Designing a minibinder for a DNA repair methyltransferase

A binder at this site has to meet a mixed surface: loops rich in proline and other nonpolar residues, a short strand with backbone groups available for hydrogen bonding, and a helical stretch carrying both positive and negative charges. The chemical problem is to cover the nonpolar atoms while leaving the polar ones with partners or access to water. The target is methylated-DNA--[protein]-cysteine S-methyltransferase from a Phycisphaerales bacterium, and the binder is a 63-residue miniprotein.

Target sequence: MPVLRTRVLSTPLEPLTAISLDADPLRAPAGAVLVCLEFGHRVSGAQGELSRLLETPDPPDEVAPGVCPVLDAAEAQLGEYFAGARRAFEVPMLTLGTEFQRRVWGELGRIPFGATISYGRLAERVGSPGGARAAGGANGANRIAILIPCHRVIDADGALHGYGGGLAHKRRLLEIEGALHPAPLFEATDR

Starting binder: MKMLYKFGLMYRGKNLDIEIYRVNDDEVLVKVKDLDTGKEKEKIVKNDGEIIWQFILDFGREK

A model of the two together, with the target as the first chain:
């Protein structure tokens, strides 16, 4: 029987809801795996999808620090990331999706901190040249924000175009990573 | 053989595909494939989550 555990994690942006899976035979020796990390407005959709995929109608159990190692690790590493002290994450992440989706998510994980690629380039890397729309769909289906860096995919012309957490959050994450400089304040009036 | 589970795991820079099949009442076949390199391993182990996941995570730790 799958067991889902959850915690709301504070960030400088919007709180993230993290969900772990503890289940036989999926119970890892180092504890649970992370299955979801979503901004609050996406959480109910993600939980519904996970409940269907894992065949568990029970809502996740909210747990305190010290109870779930993978949630503790995710919280600590996200804190370091936002403080500028971490660029890569070492949290086991369970990915539930089609083979194409999982290939896209894997390629997302290879985009370095501070870099971006286009949707077309992402499609090429997963062996689907010309499949930018399909790659974008898989990018948007990512349930583990930030740790699987779907925010690092932008249009070839530099436009952001979409992000489940909202374009303001996507822009802010890219700015934190040094991949997108803040637009200069442009004032047309002369003094 | 009956497939019991199929899922992905992203861990230590690898993107892994995991398949678990029933062999008999007490044992499963665990297949692990690195989707980027095509490297794969499989092993029949006791149907015990700690044993299964030790095999999976050991594969993830390989260089």
């Amino acid at each position: 029987m799958p067991v889902l555990r959850t915690r709301v994690l504070s960030t400088p942006l919007e709180p993230l809801t993290a969900i772990s899976l503890d289940a036989d035979p999926l119970r890892a020796p180092a504890g649970a795996v992370l299955v979801c990390l979503e901004f609050g407005h996406r959480v109910s959709g993600a939980q519904g999808e996970l409940s269907r995929l894992l065949e568990t109608p029970d809502p996740p159990d909210e747990v305190a620090p010290g109870v779930c190692p993978v949630l503790d690790a995710a919280e600590a590493q996200l804190g370091e990331y936002f403080a500028g002290a971490r660029r890569a994450f070492e949290v086991p992440m369970l990915t539930l999706g089609t083979e194409f989706q999982r290939r896209v998510w894997g390629e997302l994980g290879r985009i370095p901190f501070g870099a971006t690629i286009s949707y077309g380039r992402l499609a090429e890397r997963v062996g689907s040249p010309g499949g930018a729309r399909a790659a974008g769909g898989a990018n948007g289906a990512n349930r583990i924000a930030i740790l699987i860096p779907c925010h690092r995919v932008i249009d070839a012309d530099g436009a952001l175009h979409g992000y489940g957490g909202g374009l303001a959050h996507k822009r802010r994450l890219l700015e934190i990573e040094g991949a997108l400089h803040p637009a200069p304040l442009f004032e047309a009036t002369d003094r | 053989m009956k497939m019991l589970y199929k899922f992905g795991l992203m861990y230590r820079g690898k993107n892994l595909d995991i398949e678990i099949y029933r062999v008999n009442d007490d044992e499963v076949l665990v297949k692990v494939k690195d989707l980027d390199t095509g490297k794969e391993k499989e092993k029949i182990v006791k149907n015990d989550g700690e044993i299964i996941w030790q095999f999976i995570l050991d594969f993830g730790r390989e260089k």

All structures and binding effects described here come from computation and would have to be checked by experiment.

At the start, the binder's first strand pairs with the target's strand, through backbone hydrogen bonds from binder G8 and M10 to target T95 and M93. Its second strand and a loop face the target helix, while binder W53 reaches from a helix to the target loop around P29. Each round makes substitutions in the reference, the best binder so far, and they are carried forward only if the design ranks higher.

Round 1. Y5→L and L57→Y leave the ranking about the same. Binder Y5 rests against target P25, whereas leucine only grazes target L53. The new Y57 brushes target P29 and V33, where the old leucine has no steady contact. Neither new side chain finds a substantial partner, and the starting design remains the reference.

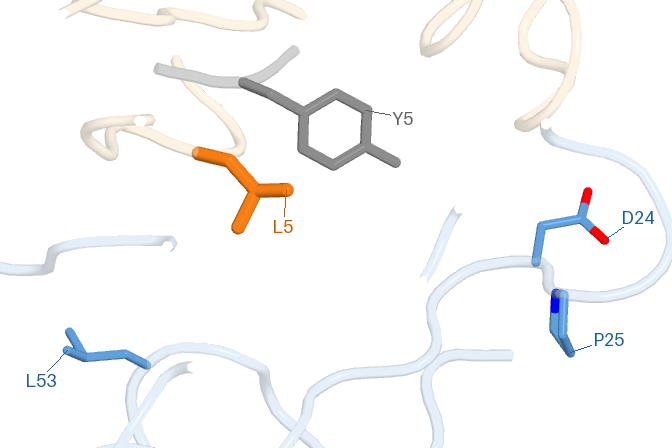
Binder Y5→L beside target D24, P25 and L53, with the old side chain in gray, the new one in orange and the target residues in blue. Each close-up shows one of several predicted models, with close polar atoms joined by dashes; only those that persist from model to model count as bonds in the text.

Round 2. With F7→N and N15→Q, the design ranks far lower. Binder F7 lies against target L26 and L94; asparagine keeps L94 and meets L96, but a polar amide is probably a poor match for leucines. Binder Q15 hydrogen-bonds to the backbone of target G106 instead of R102. The pose also shifts, and binder W53 loses its hydrogen bond to the backbone of target L26.

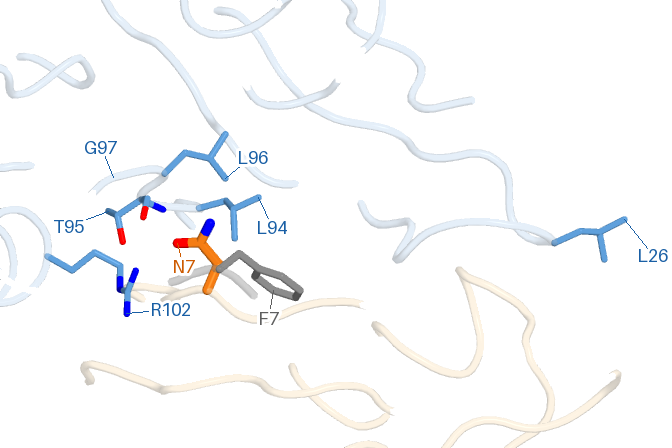
Binder F7→N with target L26, L94, T95 and L96.

Round 3. Y11→I together with L57→F is computed to be favorable. Isoleucine preserves the contact with target P92, while F57 gains one with target P29. Elsewhere, binder L35 settles against target R103, and binder W53 gains target L94 but loses its packing against R27. An aromatic face suits a proline ring, so F57 plausibly contributes, although the two substitutions are not tested separately. Both enter the reference.

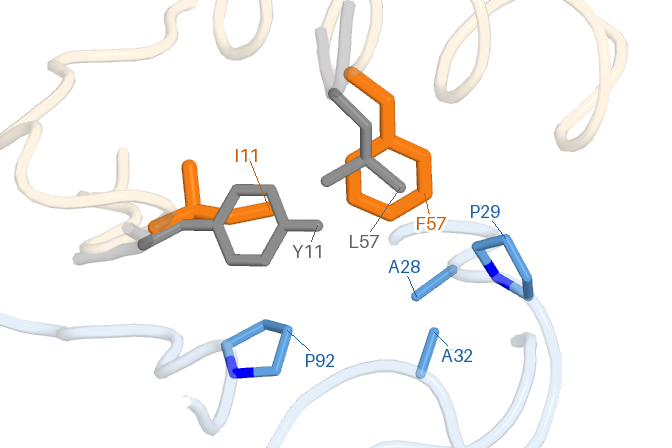
Binder Y11→I and L57→F with target A28, P29, A32 and P92.

Round 4. The modelled interface deteriorates sharply with L35→V and W53→F. Binder W53 contacts target A28, P29, V33 and L94 and hydrogen-bonds to the backbone of L26. Phenylalanine is smaller and lacks the ring NH; in a shifted pose, it lies against target L53 and L54 instead. Binder V35 also gives up the packing and backbone hydrogen bond that L35 makes with target R103, so either substitution could be costly.

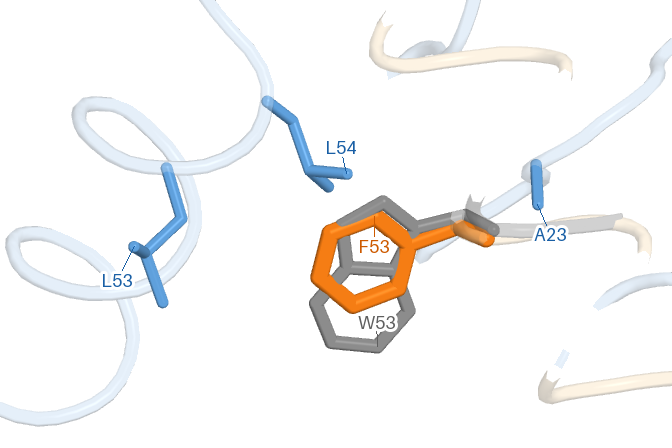
Binder W53→F with target A23, L53 and L54, the old binder superimposed on the new pose.

Round 5. D17→P and L35→P give what is expected to be a weaker binder. The salt bridge from binder D17 to target R102 disappears, as do the contacts of binder L35 with target R103. Binder M10 also loses its packing against target T95, W105 and G106. Proline restricts the backbone and has no amide hydrogen, which may explain why the disturbance spreads.

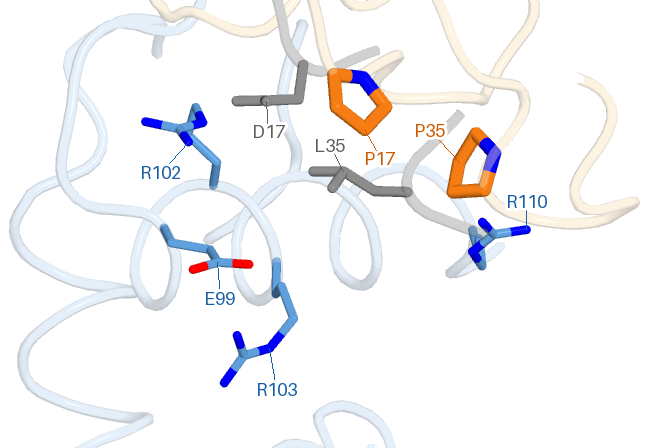
Binder D17→P and L35→P with target E99, R102, R103 and R110.

Round 6. Combining F7→V with W53→F is computed to be strongly unfavorable. Binder V7 touches target L94 and L96 but no longer L26, and F53 trades the tryptophan's network for target A23. Both designs containing F53 fare badly, suggesting that an aromatic ring alone is insufficient here, though each carries a second substitution.

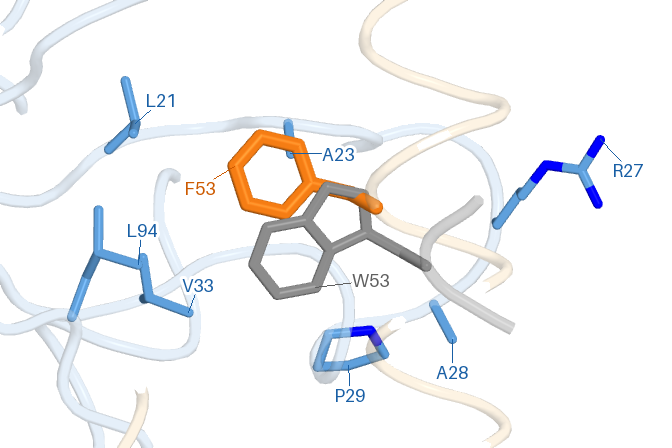
Binder W53→F with target A23, A28, P29, V33 and L94.

Round 7. G49→W and W53→M rank about level with the reference, which is retained. Binder M53 contacts target G31 in place of the tryptophan's partners, and binder Y5 loses target P25 and L26. However, where G49 only skims target R27, W49 lies against target P2, L21 and A23 and hydrogen-bonds to the backbone of G31. Binder E50 also gains a salt bridge to target R27. These new contacts may compensate for those lost.

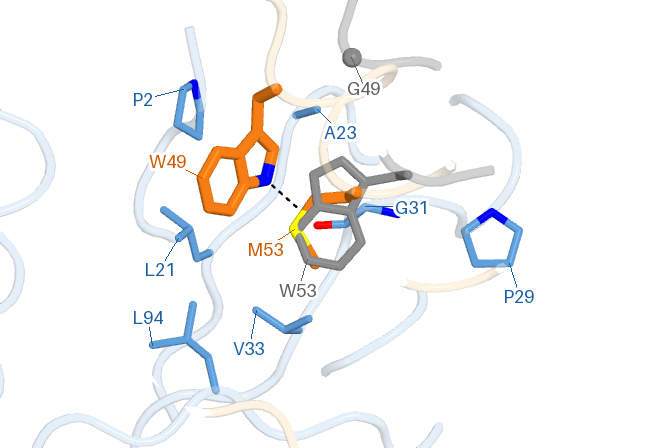
Binder G49→W and W53→M with target P2, L21, A23, P29 and G31.

Round 8. The design carrying N47→H and F57→Y ranks far lower. Binder N47 makes a backbone hydrogen bond to target R27, while histidine has no lasting contact. Binder Y57 leaves target P29 and only grazes A30 and G31. As in round 1, tyrosine fails to settle on the proline, perhaps because its hydroxyl is harder to bury, but its share of the loss is unknown.

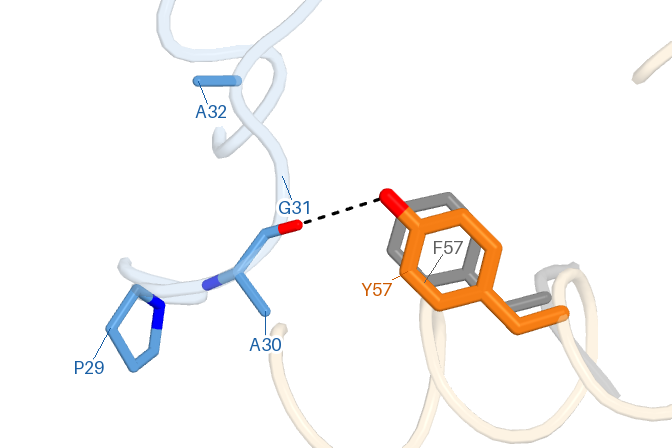
Binder F57→Y with target P29, A30, G31 and A32.

Round 9. With I11→Y and Y21→F, the modelled interface improves. The restored Y11 contacts target P92, as isoleucine does, and binder position 21 has no steady target contact with either ring. Binder W53 regains its packing against target R27. The contacts at the substituted positions do not explain the gain; an effect within the binder's own fold is possible. This design becomes the reference.

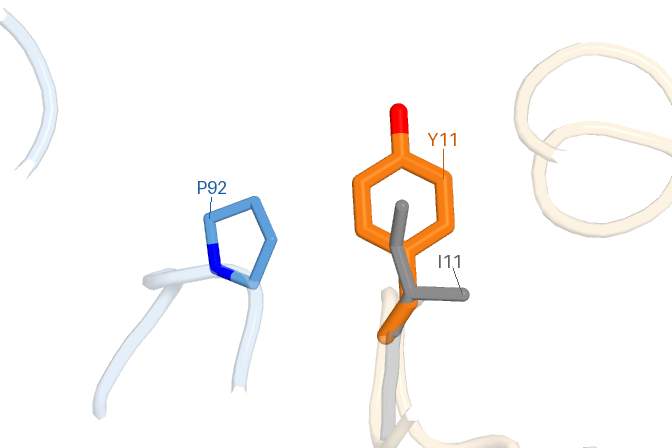
Binder I11→Y beside target P92.

Round 10. Y5→M and W53→M are computed to be unfavorable. Binder Y5 lies against target P25 and L26 and hydrogen-bonds to the P25 backbone, none of which methionine maintains. Binder M53 again contacts only target G31, giving up hydrogen bonds to the backbone of L26 and R27. Unlike in round 7, there is no tryptophan at binder position 49 that might offset the loss.

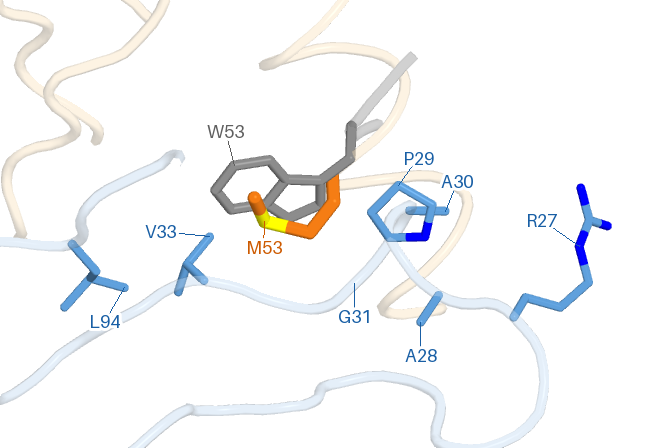
Binder W53→M with target R27, A28, P29, G31, V33 and L94.

Round 11. Y5→M paired with Q54→S ranks lower. Binder M5 leaves target P25 and L26 for glancing contact with target L53 and L54. Binder F7 loses target L26, and binder W53 loses its hydrogen bond to that residue. Since binder position 54 has no steady contact before or after, a loosened hold on this target loop is the likelier explanation.

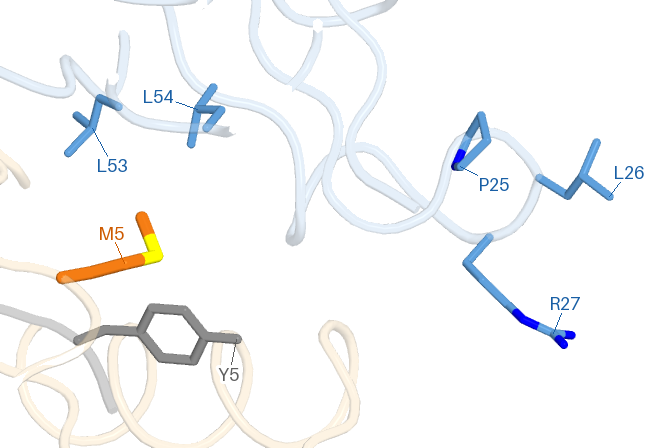
Binder Y5→M with target P25, L26, R27, L53 and L54.

Round 12. E50→R and Q54→S are computed to be roughly neutral and are not kept. Neither original side chain engages the target steadily. Binder R50 comes just within reach of target D24 without forming a salt bridge, and S54 finds no partner. Even a charge reversal appears tolerable at this margin of the interface.

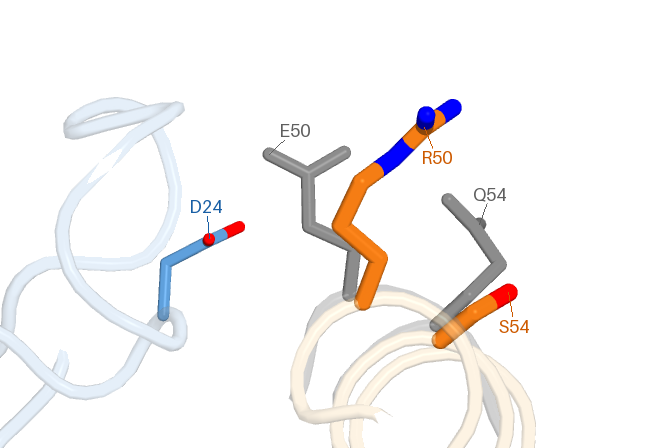
Binder E50→R and Q54→S with target D24.

Round 13. L9→M and I52→L yield what is expected to be a much weaker binder. Binder L9 sits against target P92, whereas methionine only brushes M93 and T95. Binder L52 loses the faint contact of I52 with target R27, and binder Y5 and W53 each lose part of their hold on the same loop. Both substitutions preserve nonpolar character, so side-chain shape probably matters at one or both positions.

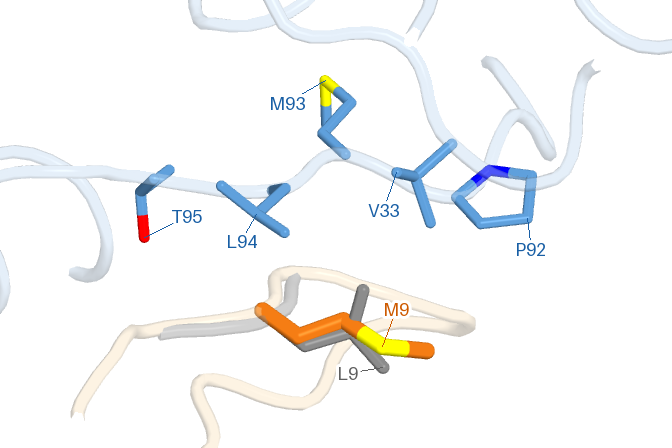
Binder L9→M with target V33, P92, M93, L94 and T95.

Round 14. After D17→Y and G49→I, the modelled interface deteriorates greatly. Binder Y17 still touches target R102 but cannot form the salt bridge. Binder I49 reaches target P2 and A23, while binder Y5 loses target P25 and L26. Bulk at position 49 is tolerated in round 7, albeit alongside a smaller residue 53, so the cause may be the missing charge, crowding near binder W53, or both.

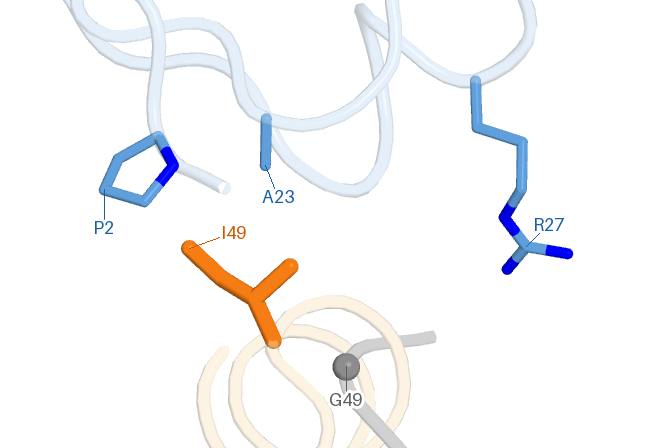
Binder G49→I with target P2, A23 and R27.

Round 15. The combination of L9→V and Y11→W ranks lower. Binder W11 keeps target P92 and adds V91, but the shorter V9 loses P92, and binder W53 loses its packing against target R27. The larger ring apparently does not make up for these losses. Taken with round 13, this suggests that leucine fits position 9 particularly well.

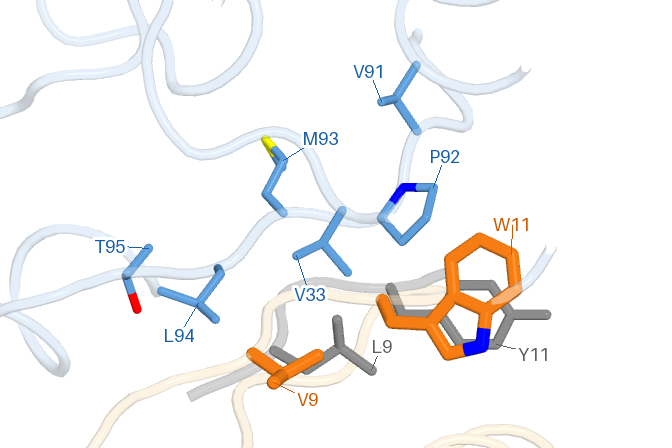
Binder L9→V and Y11→W with target V91, P92, M93 and T95.

Round 16. M10→P and D58→N are computed to be highly unfavorable. The complex cannot be modelled reliably, so no new contacts can be described. In the reference, binder D58 has no steady target contact, whereas M10 pairs its backbone with target M93 and nestles among M93, T95, W105, G106 and I148. Proline would remove both the backbone NH and the long side chain, probably disrupting strand pairing and packing together.

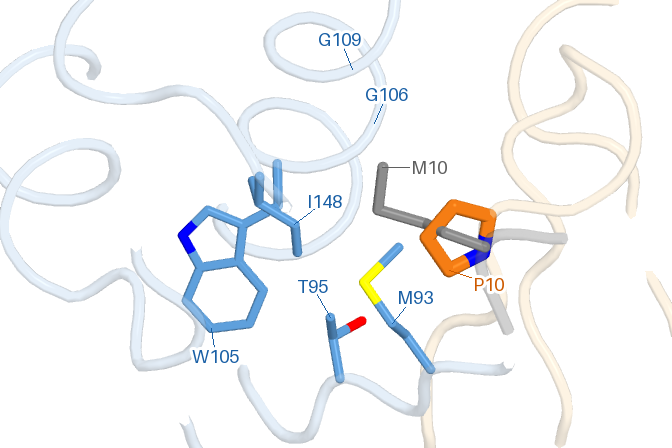
Binder M10→P with target M93, T95, W105, G106 and I148.

The best design overall is the reference from round 9, which ranks far higher than the start and has a confidently predicted interface. Because position 11 returns to tyrosine, its net substitutions are Y21→F and L57→F.

Final binder: MKMLYKFGLMYRGKNLDIEIFRVNDDEVLVKVKDLDTGKEKEKIVKNDGEIIWQFIFDFGREK

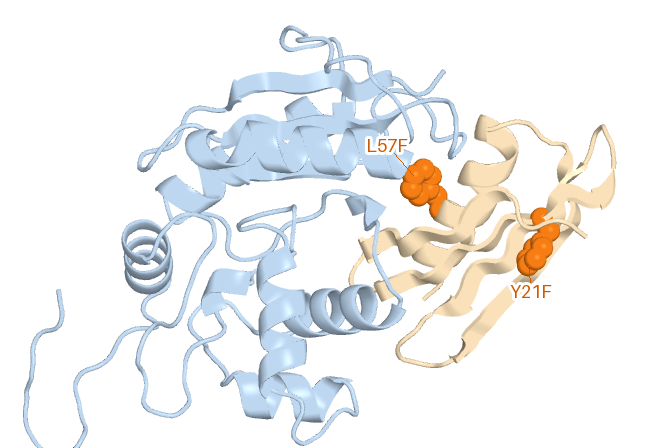
The final complex, with the target in pale blue, the binder in pale orange and the changed side chains, F21 and F57, as orange spheres.

For this target, the predictions favor a binder strand that pairs with target M93 and T95 through positions 8 and 10. Along it, they favor phenylalanine at 7 against target L26 and L94, leucine at 9 against target P92, and a long nonpolar methionine at 10 reaching toward the target helix. Position 11 contacts target P92 with either tyrosine or isoleucine. At the target loop from P25 to P29, they favor aromatic residues that can also donate hydrogen bonds, binder Y5 and W53, although leucine at 5 is tolerated alongside Y57 and a tryptophan at 49 may stand in for W53. Binder D17 and D36 supply negative charges for target R102 and R110, with binder L35 beside target R103.

Phenylalanines at binder positions 21 and 57 accompany the gains, but neither is tested alone or ranks among the final design's steady contacts. Since all substitutions come in pairs, the cautions are also inferences: the predictions disfavor proline at interface positions, small or polar residues at 7, reshaping L9, removing the charge at 17, and shrinking W53 without replacing its contacts.